# A helical minibinder on a Bacteriovoracales rhodanese

The surface this binder covers on a rhodanese from Bacteriovoracales is made of short stretches of helix and the loops beside them. Arginines are prominent, with an acidic patch on one side and the target's N-terminus nearby. The binder is an 82-residue helical minibinder.

Target sequence: MHKVSSKEIAKDLAQGKIILIDVREKDEIQAGMIKDAHWFALSKFKANPSWKEEFKKLTKGKEILLYCRSGARSGRVKEILEKEGISAKNIGGYMHLKDQLPTTK

Starting binder sequence: SAARRERRRKRRARREFRRLIRESKRLLKRVKNPAAFKKHHRDYEDMRYNLKNAAAIDAEQLERLVAGARQAVRDLRRAAAQ

Predicted structure:
Amino acid sequence: MHKVSSKEIAKDLAQGKIILIDVREKDEIQAGMIKDAHWFALSKFKANPSWKEEFKKLTKGKEILLYCRSGARSGRVKEILEKEGISAKNIGGYMHLKDQLPTTK
Amino acid sequence: SAARRERRRKRRARREFRRLIRESKRLLKRVKNPAAFKKHHRDYEDMRYNLKNAAAIDAEQLERLVAGARQAVRDLRRAAAQ
């Protein structure tokens, strides 16, 4: 699980260098997400065969940082992406990150 | 030593994870509400993944995950009692 600095994330987001991906399901994100994160649920990787094109367009040119509730599902997504030749970092869980980063509802 | 202490902490954490996973498996059979089942089943699967990958997680992070899993199981106990 990749350790992150909230100050560096905020800077890198503002500069367009990174993209935060929330891989939680719809029922989980309604109570909040990390500010400026993009929602792309783990279930989309399993259900939609065109996820590769959609995901590549979303993340083009950016370092990919993944989070979920606890880091488990974002770890699984990282494995899926690596099998497709896409580098990504698992930065852990919303339950921890929400104490360090701005959130939105 | 610090290394021995680290290994003992991780062993204790993994043992607790296994206990929580076993309890979650039993309790999930009792959850009647489909939405509650889906939510708690997700937590159960997350616990299994984190245990499987515990070697890559330091003791402090692993202990935090166990604390979260304890809370998840407390919530599951309530859902299973309904």

Every structure and binding outcome here is computed, and none has been measured. Each mutant is built on the best design so far, the template, and compared with it.

At the start, the binder's second helix makes the contacts. Its R42 pairs with target D27 and E28 while lying close to the like charge of target R73. Its D43 pairs with target R69, and its D46 with target R73 and R76. Binder D46, Y49 and N50 all rest against target A72.

## The second helix and the arginine cluster

Carrying D43L, the binder is predicted to attach more firmly. The aspartate's salt bridge to target R69 gives way to a leucine lying against the same residue. Arginine has a long aliphatic stem, and covering it may be worth more here than an exposed ion pair. Binder R42 also reaches target E25, and binder R64 gains a hydrogen bond to target H96. This mutant becomes the template.

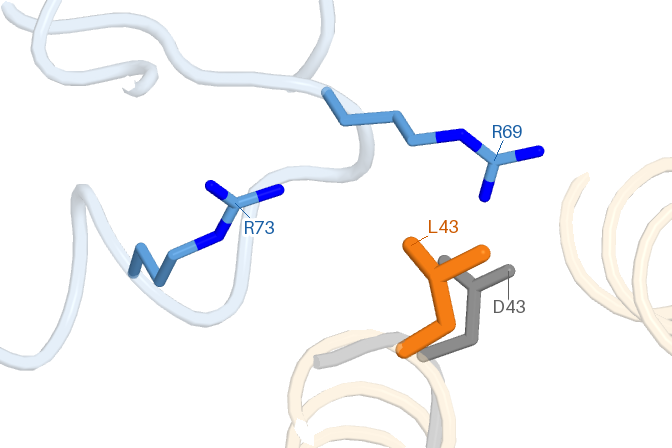
D43L beside target R69 and R73, with the old side chain gray, the new one orange and target residues blue. Dashes in these pictures mark polar contacts in a single prediction; only those that persist from model to model count as bonds in the text.

The binder with E45K, R64S and L65E falls far below the template in the prediction, and no reliable pose emerges. E45 only grazed target R76, but a lysine there brings like charges together. In the third helix, R64 had bonded to target H96 and L65 had rested on target S70. Shortening one and charging the other could undo that contact, though the mutations cannot be separated.

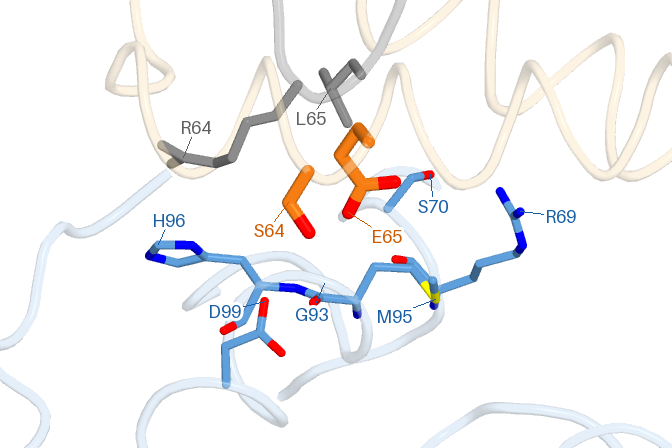
R64S and L65E near target R69, S70, M95 and H96.

In a word, the prediction for L43E, D46N and I57E is worse, and by a wide margin. The complex has no dependable arrangement. The leucine on target R69 becomes an acid, D46 loses the charge that paired with target R73 and R76, and loop residue I57, which brushed target M1, turns acidic. I suspect the helix mutations, but neither is isolated.

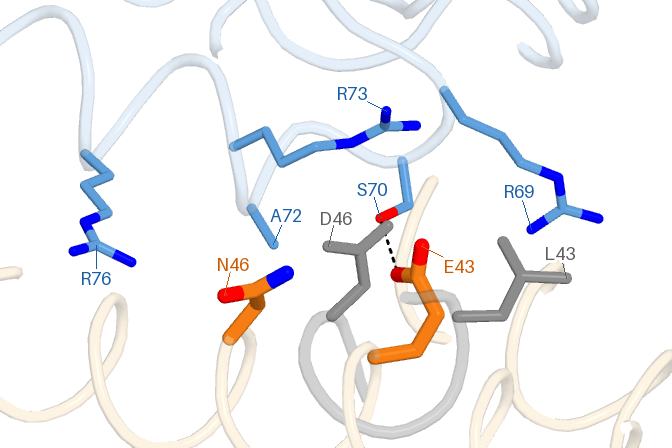
L43E and D46N facing target R69, A72, R73 and R76.

Versus the template, M47D is probably the stronger binder, according to the model. Neither side chain holds a steady contact with the target, and binder D46 even loses its salt bridge to target R76, so the contacts do not explain the gain. Extra negative charge may suit a helix facing arginines. M47D is carried forward.

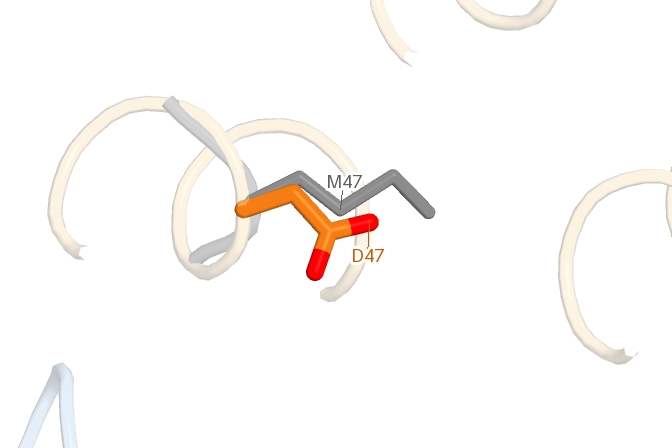
M47D, with no target residue close enough to draw.

## Around the second helix

It seems that A3E, placed in the template, is strongly unfavorable to predicted binding. The position is at the start of the first helix, and neither alanine nor glutamate touches the target consistently. The contacts offer no explanation.

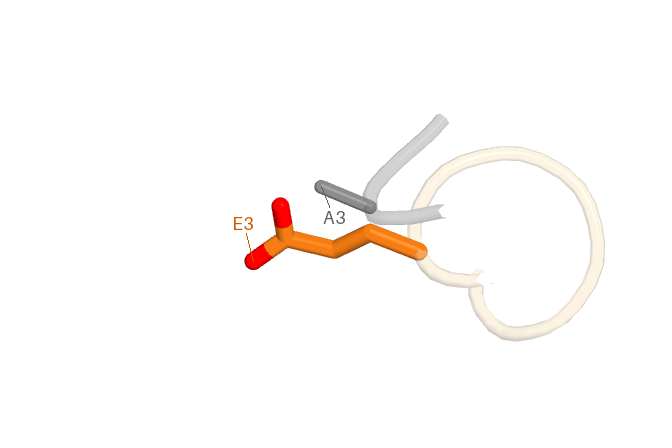
A3E, with no target residue within drawing range.

Carrying A2E, L43N, I57K and D58P, the binder is expected to hold about as firmly as before, and the template stays. N43 still lies along target R69 and adds a hydrogen bond to it, while binder D46 gains a salt bridge to that arginine. P58 gives up the aspartate's pairing with target K3, and binder L65 leaves target S70. Positions 2 and 57 make no steady contact. Gains and losses may cancel, but position 43 evidently can be polar in this company.

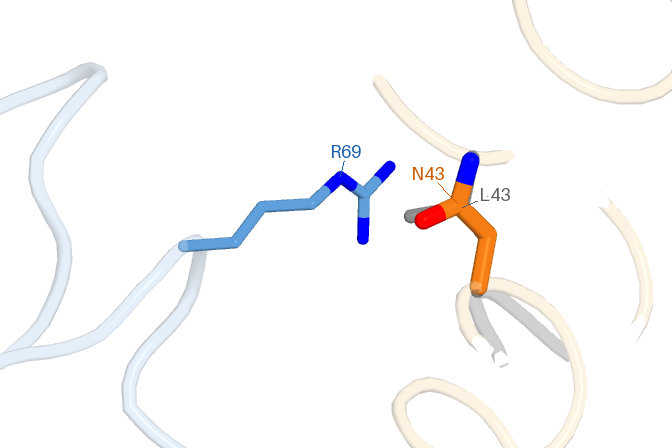
L43N alongside target R69.

The binder with G68T is predicted to underperform the template badly, with no trustworthy pose. This third-helix glycine has no lasting target contact. Threonine adds a branched side chain where there was none, which might crowd its surroundings in this template.

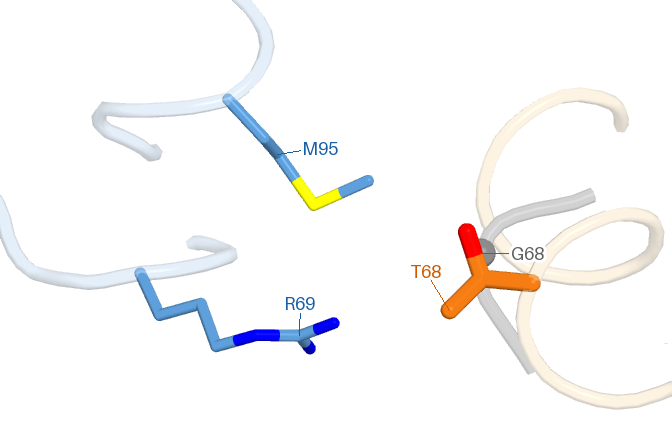
G68T near target R69 and M95.

My word for R48K would be neutral, as predicted binding hardly moves. Neither residue engages the target from this second-helix position, and the positive charge is preserved. The template keeps its arginine.

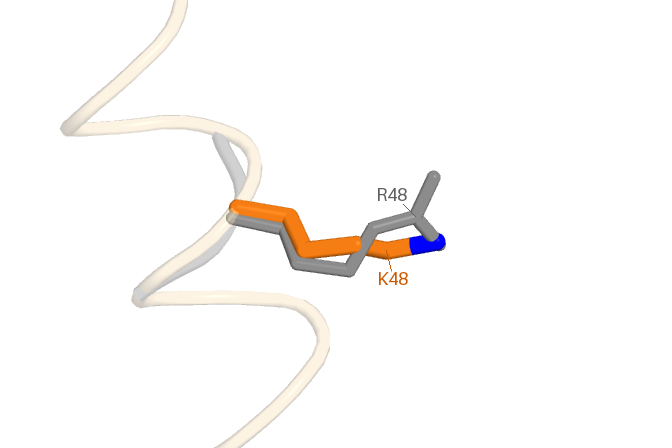
R48K, with no target residue near enough to show.

## The third helix and its neighbors

Versus the template, Q61L is computed to be a far weaker binder, and its placement on the target is unresolved. Q61, early in the third helix, only skims target M1, so its contacts hardly account for so large a loss. Perhaps this spot needs glutamine's flexible, polar side chain.

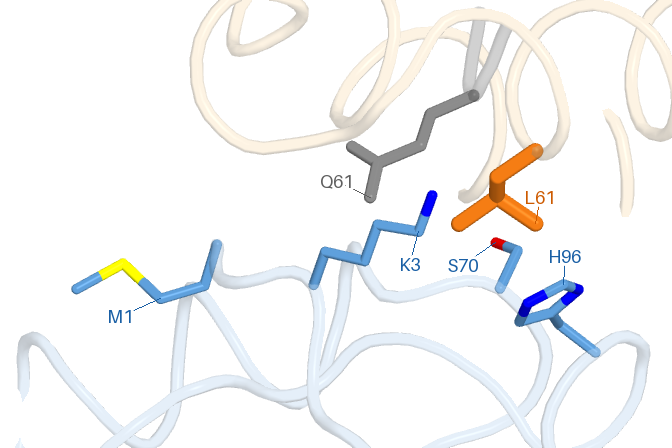
Q61L among target M1, K3, S70 and H96.

L43P appears highly unfavorable to predicted binding, and again no clear pose is found. The leucine had been lying against target R69. Proline lacks its reach and has no backbone NH to donate, so it probably distorts the helix next to the charge pairs made by binder R42 and D46.

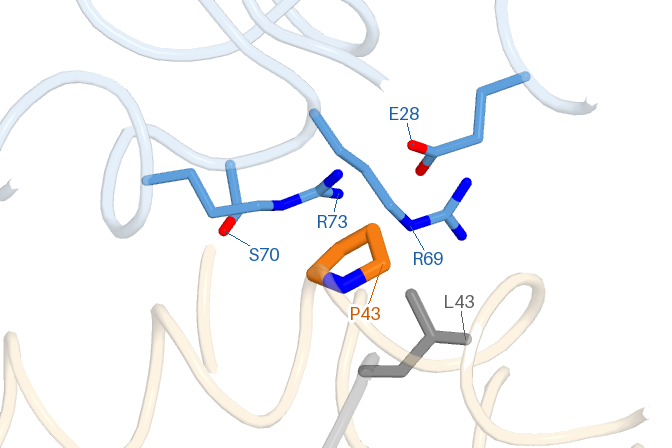
L43P overlaid on the template's pose, with target E28, R69, S70 and R73.

Carrying H40F, G68T and A72S, the binder should attach more firmly, by the model's estimate. Neither position 68 nor 72 had a steady contact before. Now T68 sits against target R69 and M95, and S72 hydrogen-bonds to target R69. F40 stays off the target, as the histidine did, and binder D46 regains target R76. G68T alone was very damaging on the same template, so its effect depends on one or both companions. All three are carried forward.

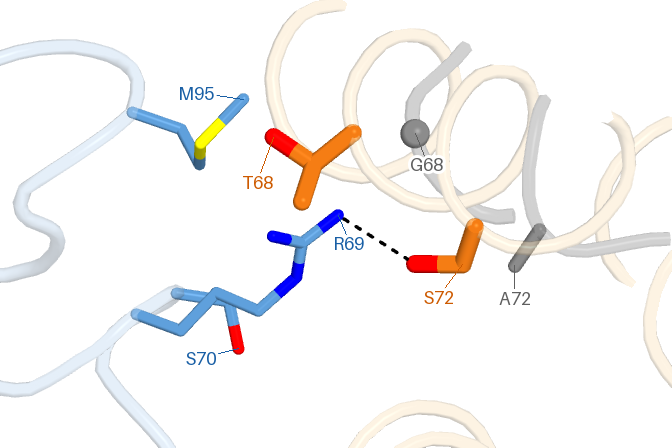
Binder mutations G68T and A72S near target R69, S70 and M95.

The binder with F17L, F37L, I57K and R64E is predicted to outbind the template. Positions 17 and 37, in the first and second helices, remain out of contact, and K57 just brushes target M1. E64 keeps the contact with target H96 but loses the arginine's hydrogen bond.

Elsewhere, binder K39 settles against target D27, and target R69 gains a backbone hydrogen bond with binder L43 and a salt bridge with binder D46. Binder R42 loses its close packing on target E28, and binder T68 slips off target M95. The tighter hold on target R69 may explain the gain, though no single mutation can claim it. This becomes the template.

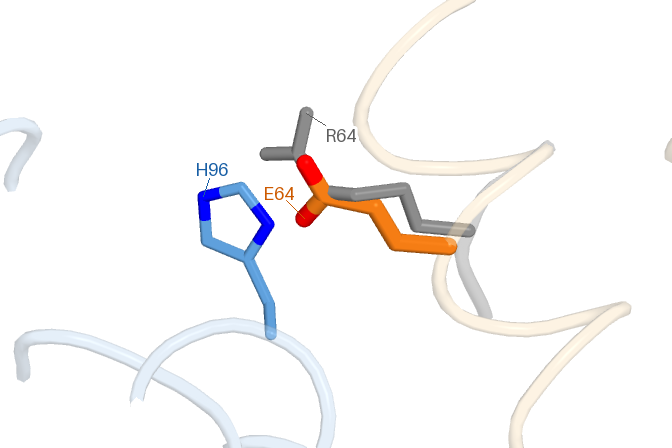
R64E beside target H96.

## The charge pairs and the rim

The one-word prediction for R42H, D46E and A69S is worse, drastically so, with no settled pose. R42 had bridged target D27 and E28, which a shorter, mostly neutral histidine is poorly equipped to do. D46 had paired with target R69 and R73, and glutamate carries that charge farther out. Binder A69, in the third helix, only grazed target R69. Any of these could contribute.

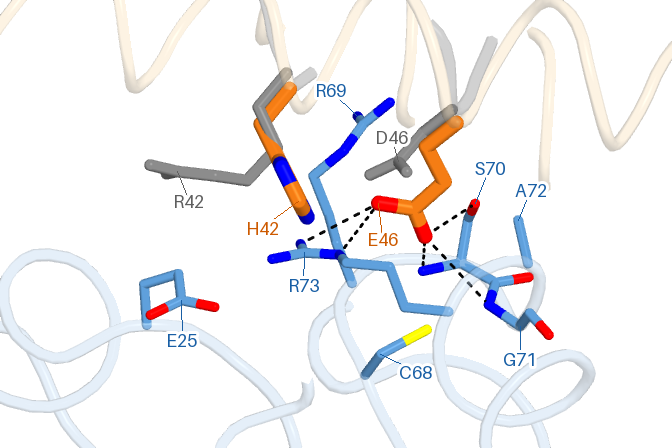
R42H and D46E near target E25, R69, S70, A72 and R73.

Versus the template, R42E is very likely a much weaker binder in the model, which cannot place it reliably. The arginine lay against target E25 and R73 and paired with target D27 and E28. Glutamate would remove the like-charge encounter with target R73, but it puts an acid into an acidic patch. I infer that the patch matters more.

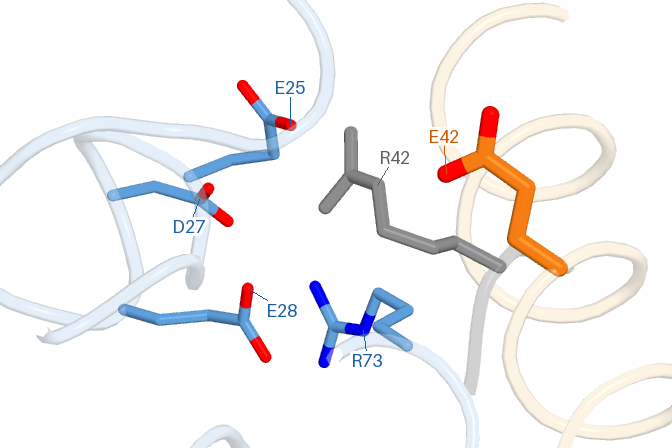
R42E facing target E25, D27, E28 and R73.

Together, K39H, D58E, Q71L and S72Y seem very unfavorable to predicted binding. Each position loses its partner: K39 had touched target D27, D58 had paired with target K3, Q71 had rested on target M95, and S72 had bonded to target R69. The backbone bond from binder L43 to target R69 also goes, as do the contacts of binder Q61 with target K3 and binder E64 with target H96. New packing by binder R42 on target E28 and binder Y49 on target R76 apparently cannot compensate.

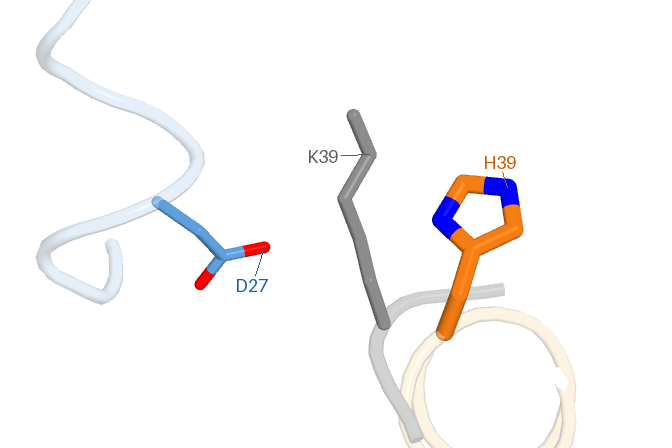
K39H near target D27.

Carrying K57N, A67S and Q71L, the binder is predicted to attach with about equal firmness. N57 hydrogen-bonds to the backbone of target M1, where the lysine made only a glancing contact. S67 loses alanine's light touch on target M95, and L71 only skims target R69 and M95.

The second helix makes trades too. Its R42, E45 and Y49 gain contacts with target E28, R76 and G75 respectively, while its K39 leaves target D27 and the L43 backbone bond and D46 salt bridge to target R69 disappear. The exchange seems to balance, and the template is unchanged.

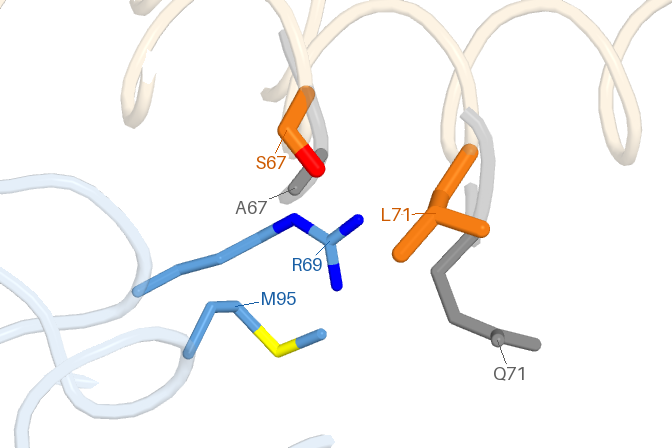
A67S and Q71L beside target R69 and M95.

The binder with N50L underperforms the template in the prediction. The second-helix asparagine hydrogen-bonds to target S70, which a leucine side chain cannot do. L50 instead lies against target R73, and the binder adopts a different pose. That hydrogen bond probably helps set the helix's position.

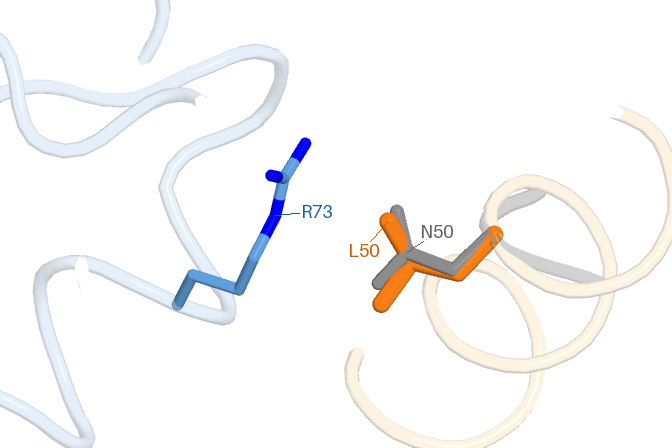
N50L near target R73, with the old binder overlaid on the new pose.

I would sum up K39R, Q61H and E64A as worse, with a large predicted loss. R39 only grazes target D27, where the lysine sat closely. H61 contacts target M1, whereas the glutamine lay on target K3, and the short A64 scarcely reaches target H96. Binder L43 loses its backbone bond to target R69 and binder Q71 leaves target M95, although binder Y49 gains target R76. The rim seems to loosen at several points together.

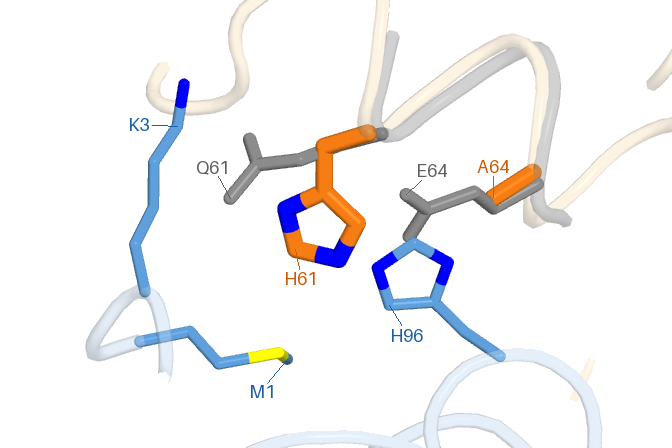
Q61H and E64A near target M1, K3 and H96.

Versus the template, D46T is predicted to be a far weaker binder, with no convincing pose. The aspartate rests on target A72 and forms salt bridges with target R69 and R73. Threonine is similar in size but uncharged and branched, so it probably fails to hold those arginines.

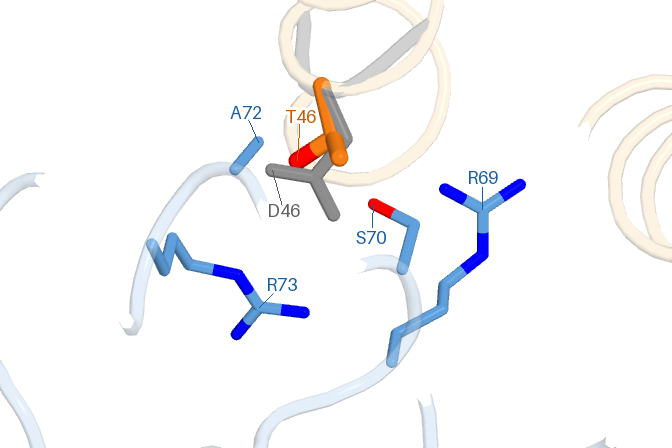
D46T overlaid on the template's pose, with target R69, S70, A72 and R73.

## What the surface asks of a binder

The best design carries F17L, F37L, H40F, D43L, M47D, I57K, R64E, G68T and A72S. It is predicted to bind far better than the starting design, and its interface is modelled with confidence.

Final binder sequence: SAARRERRRKRRARRELRRLIRESKRLLKRVKNPAALKKFHRLYEDDRYNLKNAAAKDAEQLEELVATARQSVRDLRRAAAQ

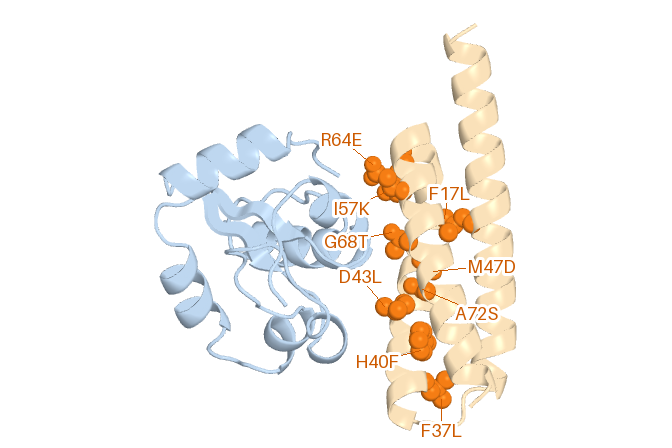
The final complex, with the target pale blue, the binder pale orange and side chains that differ from the start as orange spheres.

The predictions favor a second helix that matches the target's charges. Binder position 42 wants arginine for target D27 and E28, and position 46 wants aspartate for target R69 and R73. Position 50 favors asparagine, bonded to target S70, while binder Y49 covers target A72.

Target R69 is the hub. Binder position 43 does well with an uncharged side chain along it, leucine or possibly asparagine. Binder D47 pairs with it in the final model, and the small hydroxyl-bearing T68 and S72 meet it from the third helix, a pair that was favored when introduced with F40.

At the rim, the favored design keeps binder Q61 against target K3, E64 against target H96 and L65 against target S70, though only position 61 was tested alone. Binder positions 48, 57 and 71 look more forgiving.

The predictions argue against reversing the charge at binder position 42, removing it at 46, putting proline at 43 or leucine at 50 or 61, and adding threonine at 68 on its own. They also disfavor glutamate at binder position 3, so lying outside the interface does not make a position safe to change.